The target is a bacterial PemK-like protein.

Target sequence: MTPGSVFFDTNFSFHDGESGEKLFVVLGWDSGVAIVAKTTSRQHGRGTTFGCQPNDRLHNFYLPQHSCYFKKCTWVCLNEFYELNANEVLQKRFSGIISPVCNLTSDILKKLQLCALESLDISGRHENIIESSLV

Starting nanobody binder, numbered sequentially along the chain: EVQLVESGGGVVQPGGSLRLSCAASGFPFSMLNLYWYRQAAGIERELIASILNDGFIAYVDSVKGRFTISRDNSENTMYLQMNSLRAEDTGLYYCATNEYDVETRKKVWGQGTLVTVSS

Here is the predicted structure of the unmutated complex.
């Protein structure tokens, strides 16, 4: 897993205690730890200007339809960050829980990483990991 | 939409070899995660090998060392080289892929190719 990797997880545990299938984007990587953000295709008032949404309390990053493998418009949710370690990822790949989907271009990835670093919800630890892998 | 077509099945003696092919169309082949499944009579389909779009390869223990999965992105084709075949390898062999979206995963199957291992 490298920054800009897009992967599908079939049994992810979210912070609200629910589990489910979801598409994720890797925002940063340092020393065997990946910082990832979930995506959604549900607009629910989300803006559609490409990239970082100004004045969006939830701090979404908009990816236009077909900007990666997707058939739908996609927002990366930068109000919530998750850590995955390399061993966890490897185990999930062997069991088929994690599947690679595509990789963002470096131009999009840079904009996404900079947007993530402006989030009010990012911790100092996650900020450092993303900064160490900026493109 | 992705379409998958298997070929290469047949009748072979124990210890023999076969090479299966899976031709894919309808989506950029290099982005596909590809799988071989097999189904013996009266049993659910079982995953036996996978080759992901980033080069990751995995096998179930029962075929490890005997089967080799590969892909040729220039030919839009995945292969399964089956060596040292045993009677228990008899079954219908399917290739498969997944179509992904933000919250959904849809499995796509070929029609299958029959492999019979008999003395």
């Amino acid at each position: 897993m490298t920054p800009g990797s897009v992967f599908f997880d079939t049994n992810f545990s979210f912070h609200d205690g629910e589990s489910g299938e979801k598409l994720f984007v890797v925002l940063g990587w340092d020393s065997g730890v990946a910082i990832v953000a979930k995506t959604t295709s549900r607009q629910h008032g989300r803006g559609t200007t490409f990239g970082c949404q100004p004045n969006d309390r939830l701090h979404n990053f908009y990816l236009p339809q077909h900007s990666c493998y997707f058939k739908k418009c996609t927002w990366v949710c930068l109000n919530e960050f998750y850590e995955l370690n390399a061993n966890e990822v490897l185990q999930k790949r062997f069991s088929g829980i994690i599947s690679p989907v595509c990789n963002l271009t470096s131009d999009i990835l840079k904009k996404l990483q900079l947007c993530a670093l402006e989030s009010l919800d990012i911790s100092g630890r996650h900020e450092n990991i993303i900064e160490s892998s900026l493109v | 939409e992705v379409q998958l077509v298997e070929s290469g099945g047949g009748v072979v003696q124990p210890g023999g070899s076969l090479r299966l092919s899976c031709a894919a169309s309808g989506f950029p082949f290099s982005m596909l995660n590809l799988y071989w499944y097999r189904q013996a009579a009266g049993i659910e389909r079982e995953l036996i090998a996978s080759i992901l779009n980033d080069g990751f390869i995995a096998y179930v223990d029962s075929v490890k060392g005997r089967f080799t999965i590969s892909r040729d992105n220039s030919e839009n084709t995945m292969y399964l080289q089956m060596n040292s075949l045993r009677a228990e390898d008899t079954g219908l062999y399917y290739c498969a892929t997944n179509e992904y979206d933000v919250e959904t995963r849809k499995k796509v199957w070929g029609q299958g190719t029959l492999v019979t291992v008999s003395s």

All structures and effects on binding described here are computed rather than measured.

When L52D and V102T are put into the starting binder, predicted affinity rises. In CDR2, Asp52 keeps the leucine's contact with target Pro100 and adds a salt bridge to target Arg93. In CDR3, Thr102 keeps the valine's backbone hydrogen bond to target Leu23 and its fit against target Thr39, Thr40 and Ser41, and now also hydrogen-bonds to that serine. Both substitutions plausibly add polar bonds at little cost in shape, and this mutant becomes the running best.

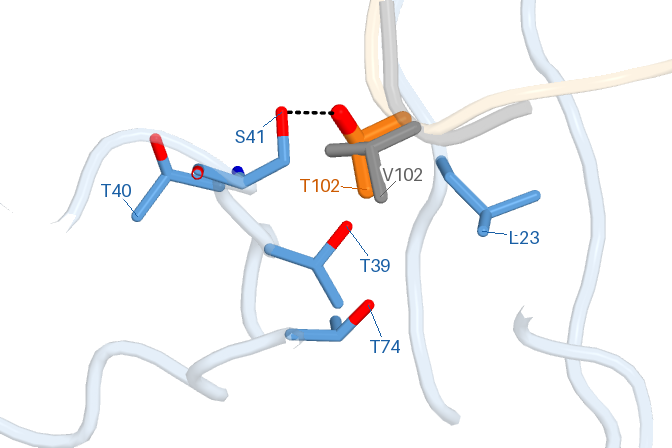
V102T is shown with the old side chain in gray, the new one in orange, and target residues including Leu23 and Ser41 in blue. The close-ups each come from a single predicted structure, whose polar contacts are dashed; the text goes by what most predictions agree on, which may be fewer bonds.

Engineered into the running best, D54Y greatly loosens predicted binding. Tyr54 in CDR2 rests on target Pro100 and hydrogen-bonds to target Asn103, but the aspartate's salt bridge to target Arg93 is gone, and binder Phe56 loses contact with target Leu90. The new contacts apparently cannot make up for these losses.

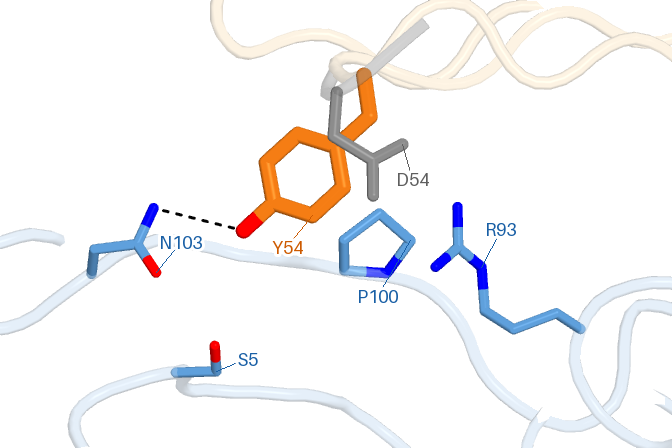
D54Y is shown with target Arg93, Pro100 and Asn103.

The computed effect of Y100H on binding is strongly unfavorable. Tyr100 in CDR3 lies among target Phe8, Tyr69, Ser99 and Val101, hydrogen-bonding to Ser99 and, through its backbone, to Tyr69. Histidine retains only the contacts with target Phe8 and Val101, suggesting that a smaller, more polar ring fills this site poorly.

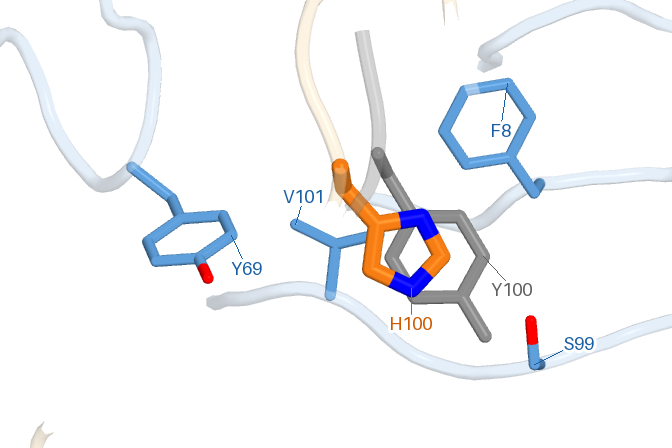
Y100H is shown with target Phe8, Tyr69, Ser99 and Val101.

With E99R and Y100T in the binder, predicted affinity falls sharply. Binder Glu99 only grazes target Tyr69, whereas binder Tyr100 is extensively engaged. The mutant cannot be placed reliably on the target, so its contacts are unknown. Loss of the ring is a plausible cause, although the charge reversal may contribute.

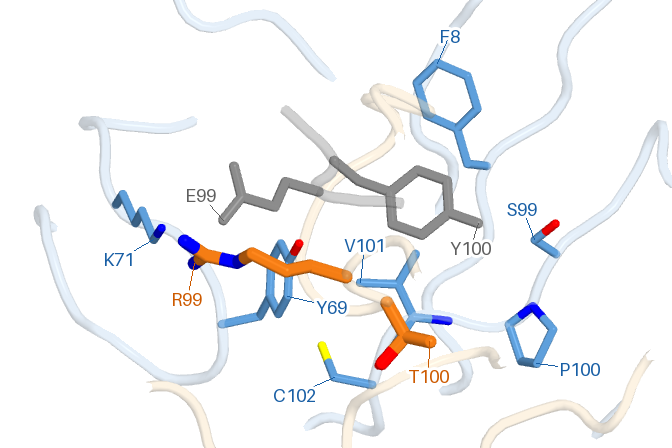
Y100T and E99R are laid onto the earlier design's pose, near target Phe8, Tyr69 and Ser99.

Introduced together, D52K, F56L and Y100V greatly weaken modelled binding, and no dependable pose emerges. Lysine puts a positive charge where binder Asp52 pairs with target Arg93. The other substitutions remove the rings of binder Tyr100 and Phe56, the latter of which covers Leu90, Arg93 and Phe94 on a target helix. Any of these changes could be responsible.

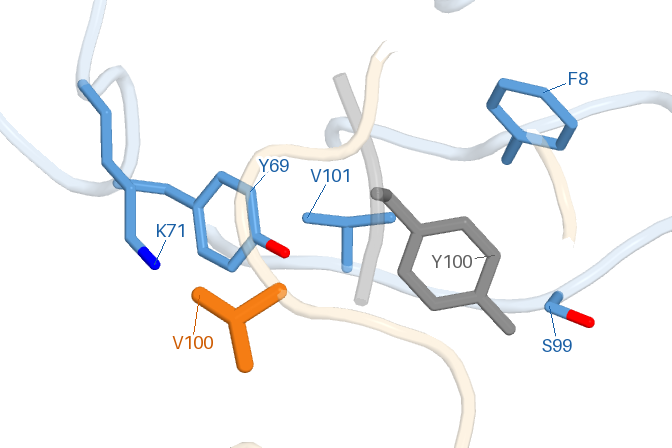
Y100V is laid onto the earlier design's pose, near target Phe8, Ser99 and Val101.

For D101Y, the predicted effect on binding is favorable. Asp101 in CDR3 forms a salt bridge with target Lys72, while the tyrosine lies against the neighboring Lys71. An aromatic ring can pack along the hydrocarbon stem of a lysine, which may be worth more on this loop than the ion pair. This mutant becomes the running best.

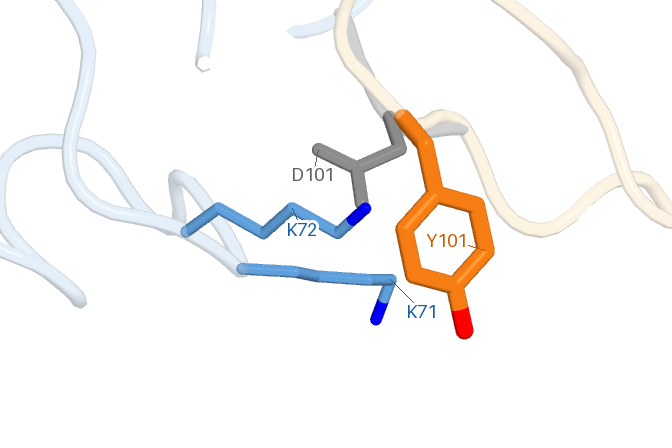
D101Y is shown with target Lys71 and Lys72.

When T104S is put into the binder, computed affinity drops steeply. Thr104 in CDR3 makes only glancing contact with target Phe8 and Glu21, yet the serine mutant has no reliable placement. The contacts do not explain so large an effect from losing a methyl group.

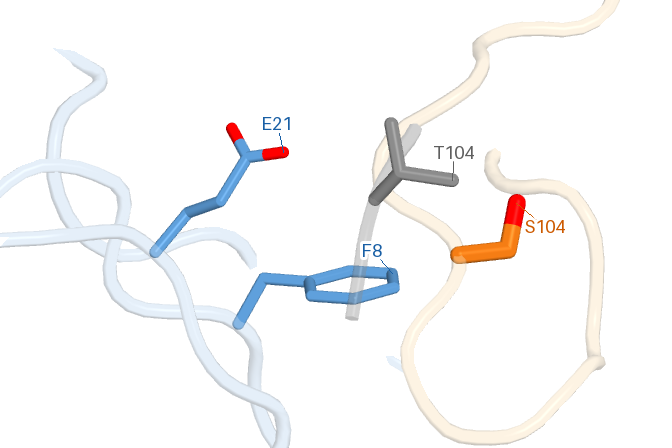
T104S is shown with target Phe8 and Glu21.

Engineered into the running best, N33V, N53M and Y100D greatly loosen predicted binding and leave the pose uncertain. Asn33 in CDR1 hydrogen-bonds to the backbone of target Pro100, and Asn53 in CDR2 to that of target Pro100 and Val101. Their hydrophobic replacements cannot donate such bonds, and binder Asp100 brings a charge to a largely nonpolar site. The separate costs cannot be told apart here.

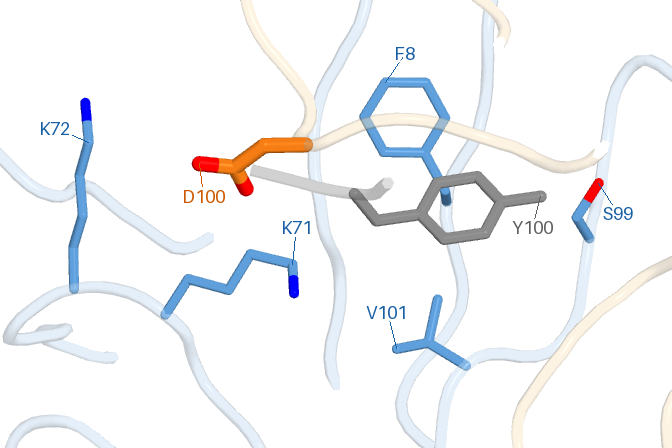
Y100D is laid onto the earlier design's pose, near target Phe8, Ser99 and Val101.

The modelled effect of M31W with E99D on binding is strongly unfavorable. Met31 in CDR1 nestles against target Tyr69 and Cys102, while binder Glu99 just brushes target Lys71. A rigid indole may be too bulky for the space that flexible methionine occupies, but the mutant yields no trustworthy pose, and neither substitution is tested alone.

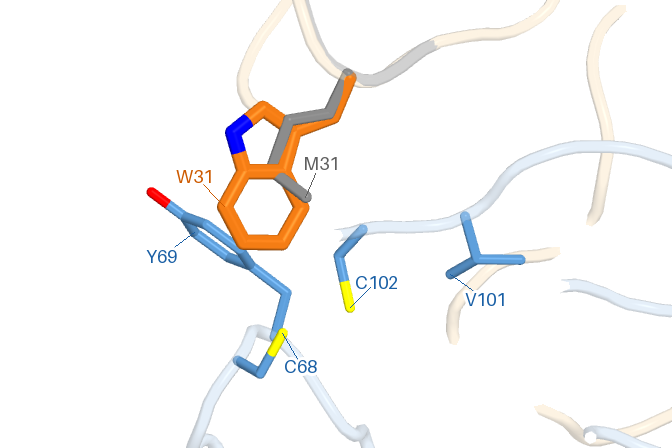
M31W is laid onto the earlier design's pose, near target Tyr69 and Cys102.

When the reversion T102V is put into the binder, predicted affinity holds about level. In this background, both residues make the backbone hydrogen bond to target Leu23 and sit against target Thr39, Thr40 and Ser41, with valine also reaching target Thr74. The hydroxyl thus seems dispensable here, hinting that L52D mattered more in the first mutant. The running best keeps Thr102.

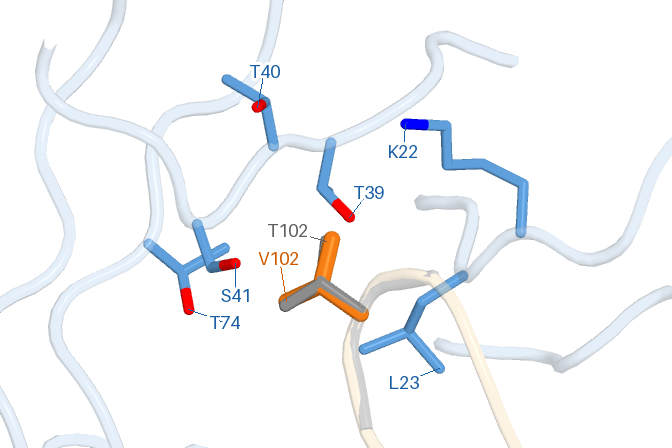
T102V is shown with target Leu23, Thr39, Thr40, Ser41 and Thr74.

Built into the running best, N53M and F56W greatly weaken computed binding, with no well-defined complex. Methionine removes the amide through which binder Asn53 bonds to the target backbone. Tryptophan may also be too large for the place that binder Phe56 occupies on target Leu90, Arg93 and Phe94, though its own effect is unresolved.

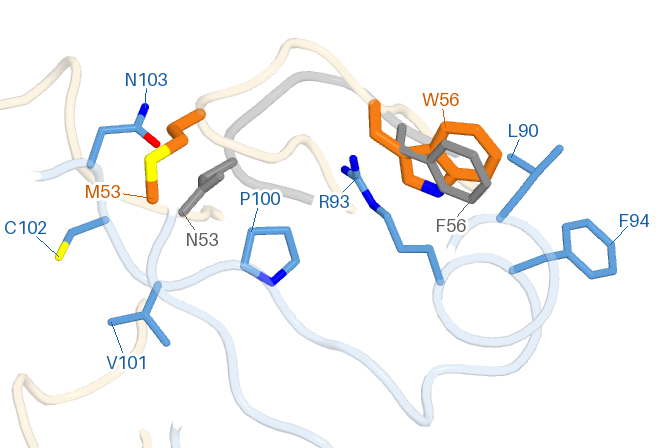
N53M and F56W are shown with target Leu90, Arg93, Phe94, Pro100 and Val101.

For N53I, D54T and F56M together, the predicted effect on binding is strongly unfavorable. Binder Ile53 touches target Pro100 and Val101 without the asparagine's hydrogen bonds. Binder Thr54 reduces the salt bridge with target Arg93 to a hydrogen bond, and binder Met56 keeps that arginine but loses target Leu90 and Phe94. CDR2 stays in contact, but each position appears less well matched.

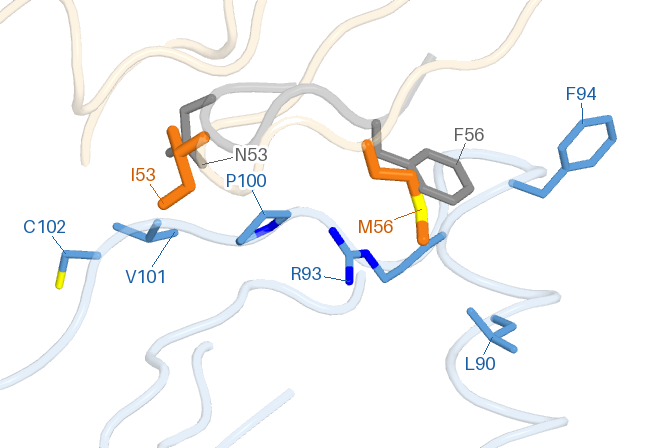
F56M and N53I are shown with target Leu90, Arg93, Phe94, Pro100 and Val101.

With M31F, Y100F and Y101E in the binder, modelled affinity falls sharply. Binder Phe31 keeps target Tyr69 but loses Cys102. Binder Phe100 preserves the ring contacts but lacks the hydrogen bond to target Ser99. Binder Glu101 gives up target Lys71 and only skims target Phe8, Leu23 and Lys72, while binder Phe56 loses target Leu90. Several small losses may add up.

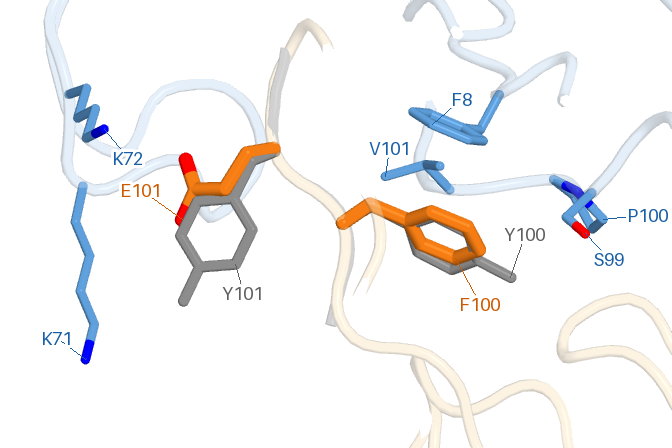
Y100F and Y101E are shown with target Phe8, Lys71, Lys72 and Ser99.

Engineered into the running best, F56I, Y101D and E103D greatly loosen predicted binding. Binder Ile56 no longer reaches target Leu90, although binder Asp101 hydrogen-bonds to the backbone of target Lys71 and Lys72, and binder Asp103 keeps the glutamate's salt bridge to target Lys22. Elsewhere, hydrogen bonds from binder Asn53 to target Val101 and from binder Thr102 to target Leu23 disappear. These lost bonds to the target backbone may outweigh the gains, which include a bond from binder Thr102 to target Thr74.

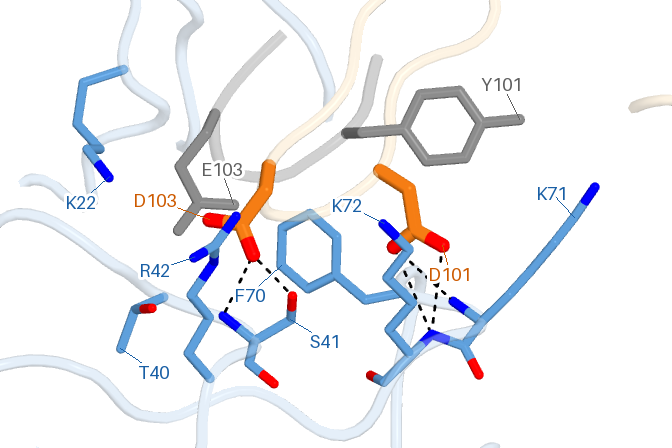
E103D and Y101D are shown with target Lys22, Ser41, Lys71 and Lys72.

The computed effect of T102Y with R105N on binding is strongly unfavorable, and the mutant's position on the target is unresolved. Binder Thr102 fits against target Thr39, Thr40 and Ser41, where valine also fits but tyrosine may be too large. Replacing Arg105 in CDR3 also removes a side chain that touches target Phe8 and Thr10 and pairs with target Glu21.

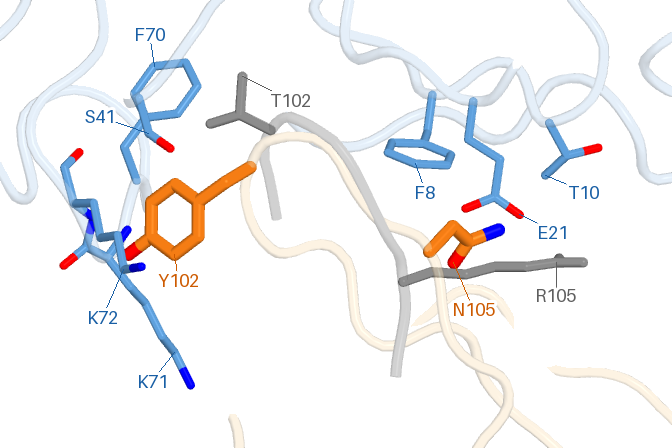
T102Y and R105N are shown with target Phe8, Thr10, Glu21 and Ser41.

When N53L alone is put into the binder, predicted affinity drops steeply and no reliable pose remains. Leucine is close to asparagine in size, but its side chain cannot hydrogen-bond to the backbone of target Pro100 and Val101. A need for the polar amide would also fit the poor results of the mutants carrying methionine or isoleucine here.

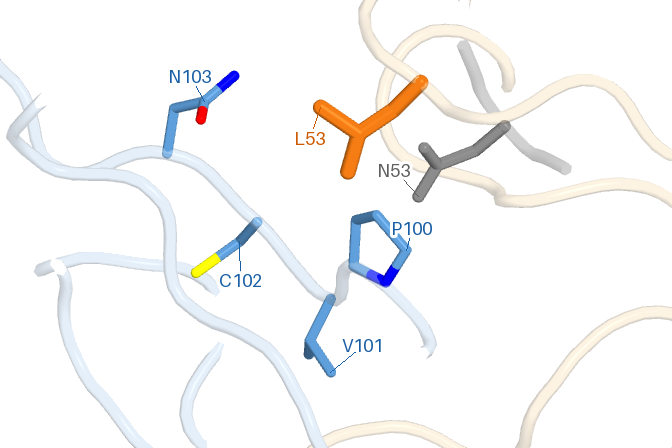
N53L is shown with target Pro100, Val101, Cys102 and Asn103.

Introduced into the running best, N33D greatly weakens modelled binding and leaves the complex poorly defined. Binder Asn33 rests on target Pro100 and hydrogen-bonds to its backbone. A proline backbone offers only a carbonyl acceptor, so aspartate, similar in shape but charged and lacking a donor, is probably a poor partner.

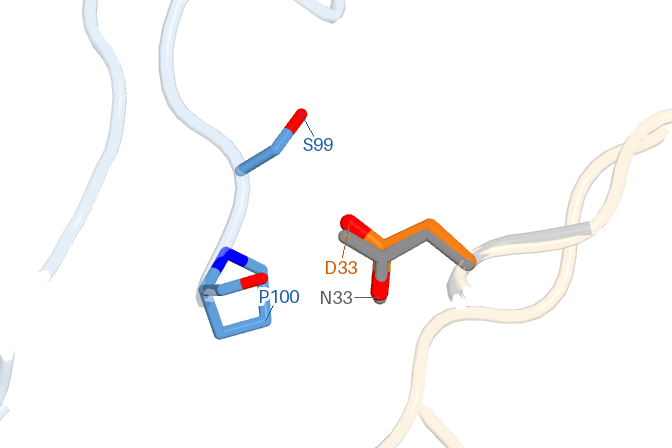
N33D is laid onto the earlier design's pose, near target Ser99 and Pro100.

For E103D, T104S and R105L together, the predicted effect on binding is favorable. Binder Glu103 has a salt bridge to target Lys22 and hydrogen bonds to target Thr40 and Ser41, whereas the aspartate only grazes target Glu21, Lys22 and Arg42. Binder Ser104 remains peripheral, and binder Leu105 keeps target Phe8 but loses Thr10 and the salt bridge to Glu21. Leucine may suit the phenyl ring, but the contacts do not explain the gain, especially as T104S alone is strongly unfavorable. All three substitutions are carried forward as a set.

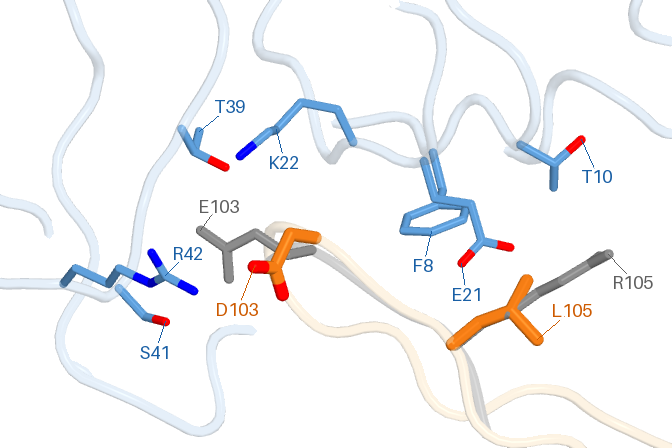
E103D and R105L are shown with target Phe8, Thr10, Glu21, Lys22 and Arg42.

This mutant is the overall best. It carries L52D, D101Y, V102T, E103D, T104S and R105L, and is predicted to bind far better than the starting nanobody, with a confidently modelled interface.

Final sequence: EVQLVESGGGVVQPGGSLRLSCAASGFPFSMLNLYWYRQAAGIERELIASIDNDGFIAYVDSVKGRFTISRDNSENTMYLQMNSLRAEDTGLYYCATNEYYTDSLKKVWGQGTLVTVSS

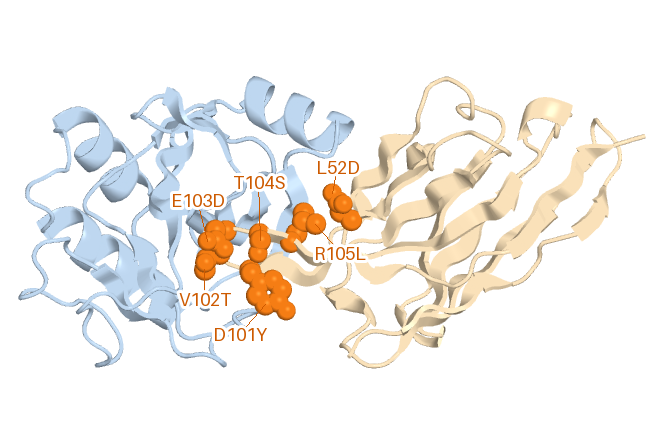
The whole final complex is shown with the target in pale blue, the binder in pale orange, and side chains that differ from the start as orange spheres.

The predictions favor a binder that meets target Ser99, Pro100 and Val101 with hydrogen-bond donors and an aromatic ring. Binder Asn33 and Asn53 bond to the backbone of this strand, and binder Tyr100 fills the space between the strand and target Phe8 and Tyr69. At the target helix, they favor binder Asp52 and Asp54 paired with target Arg93, and binder Phe56 spread across target Leu90, Arg93 and Phe94. In CDR3, they favor tyrosine at 101 against target Lys71, and a small branched residue at 102, threonine or valine, whose backbone bonds to target Leu23. Binder Asp103, Ser104 and Leu105 are supported only in combination, where salt bridges to target Glu21 and Lys22 appear dispensable.

The clearest things to avoid in the binder, judging by the predictions for single substitutions, are an acid at 33, a hydrophobic residue at 53, tyrosine in place of the acid at 54, a smaller residue at 100, and T104S on its own. Bulky rings at 31 or 102 and replacements for Phe56 also look unpromising, although they appear only alongside other substitutions.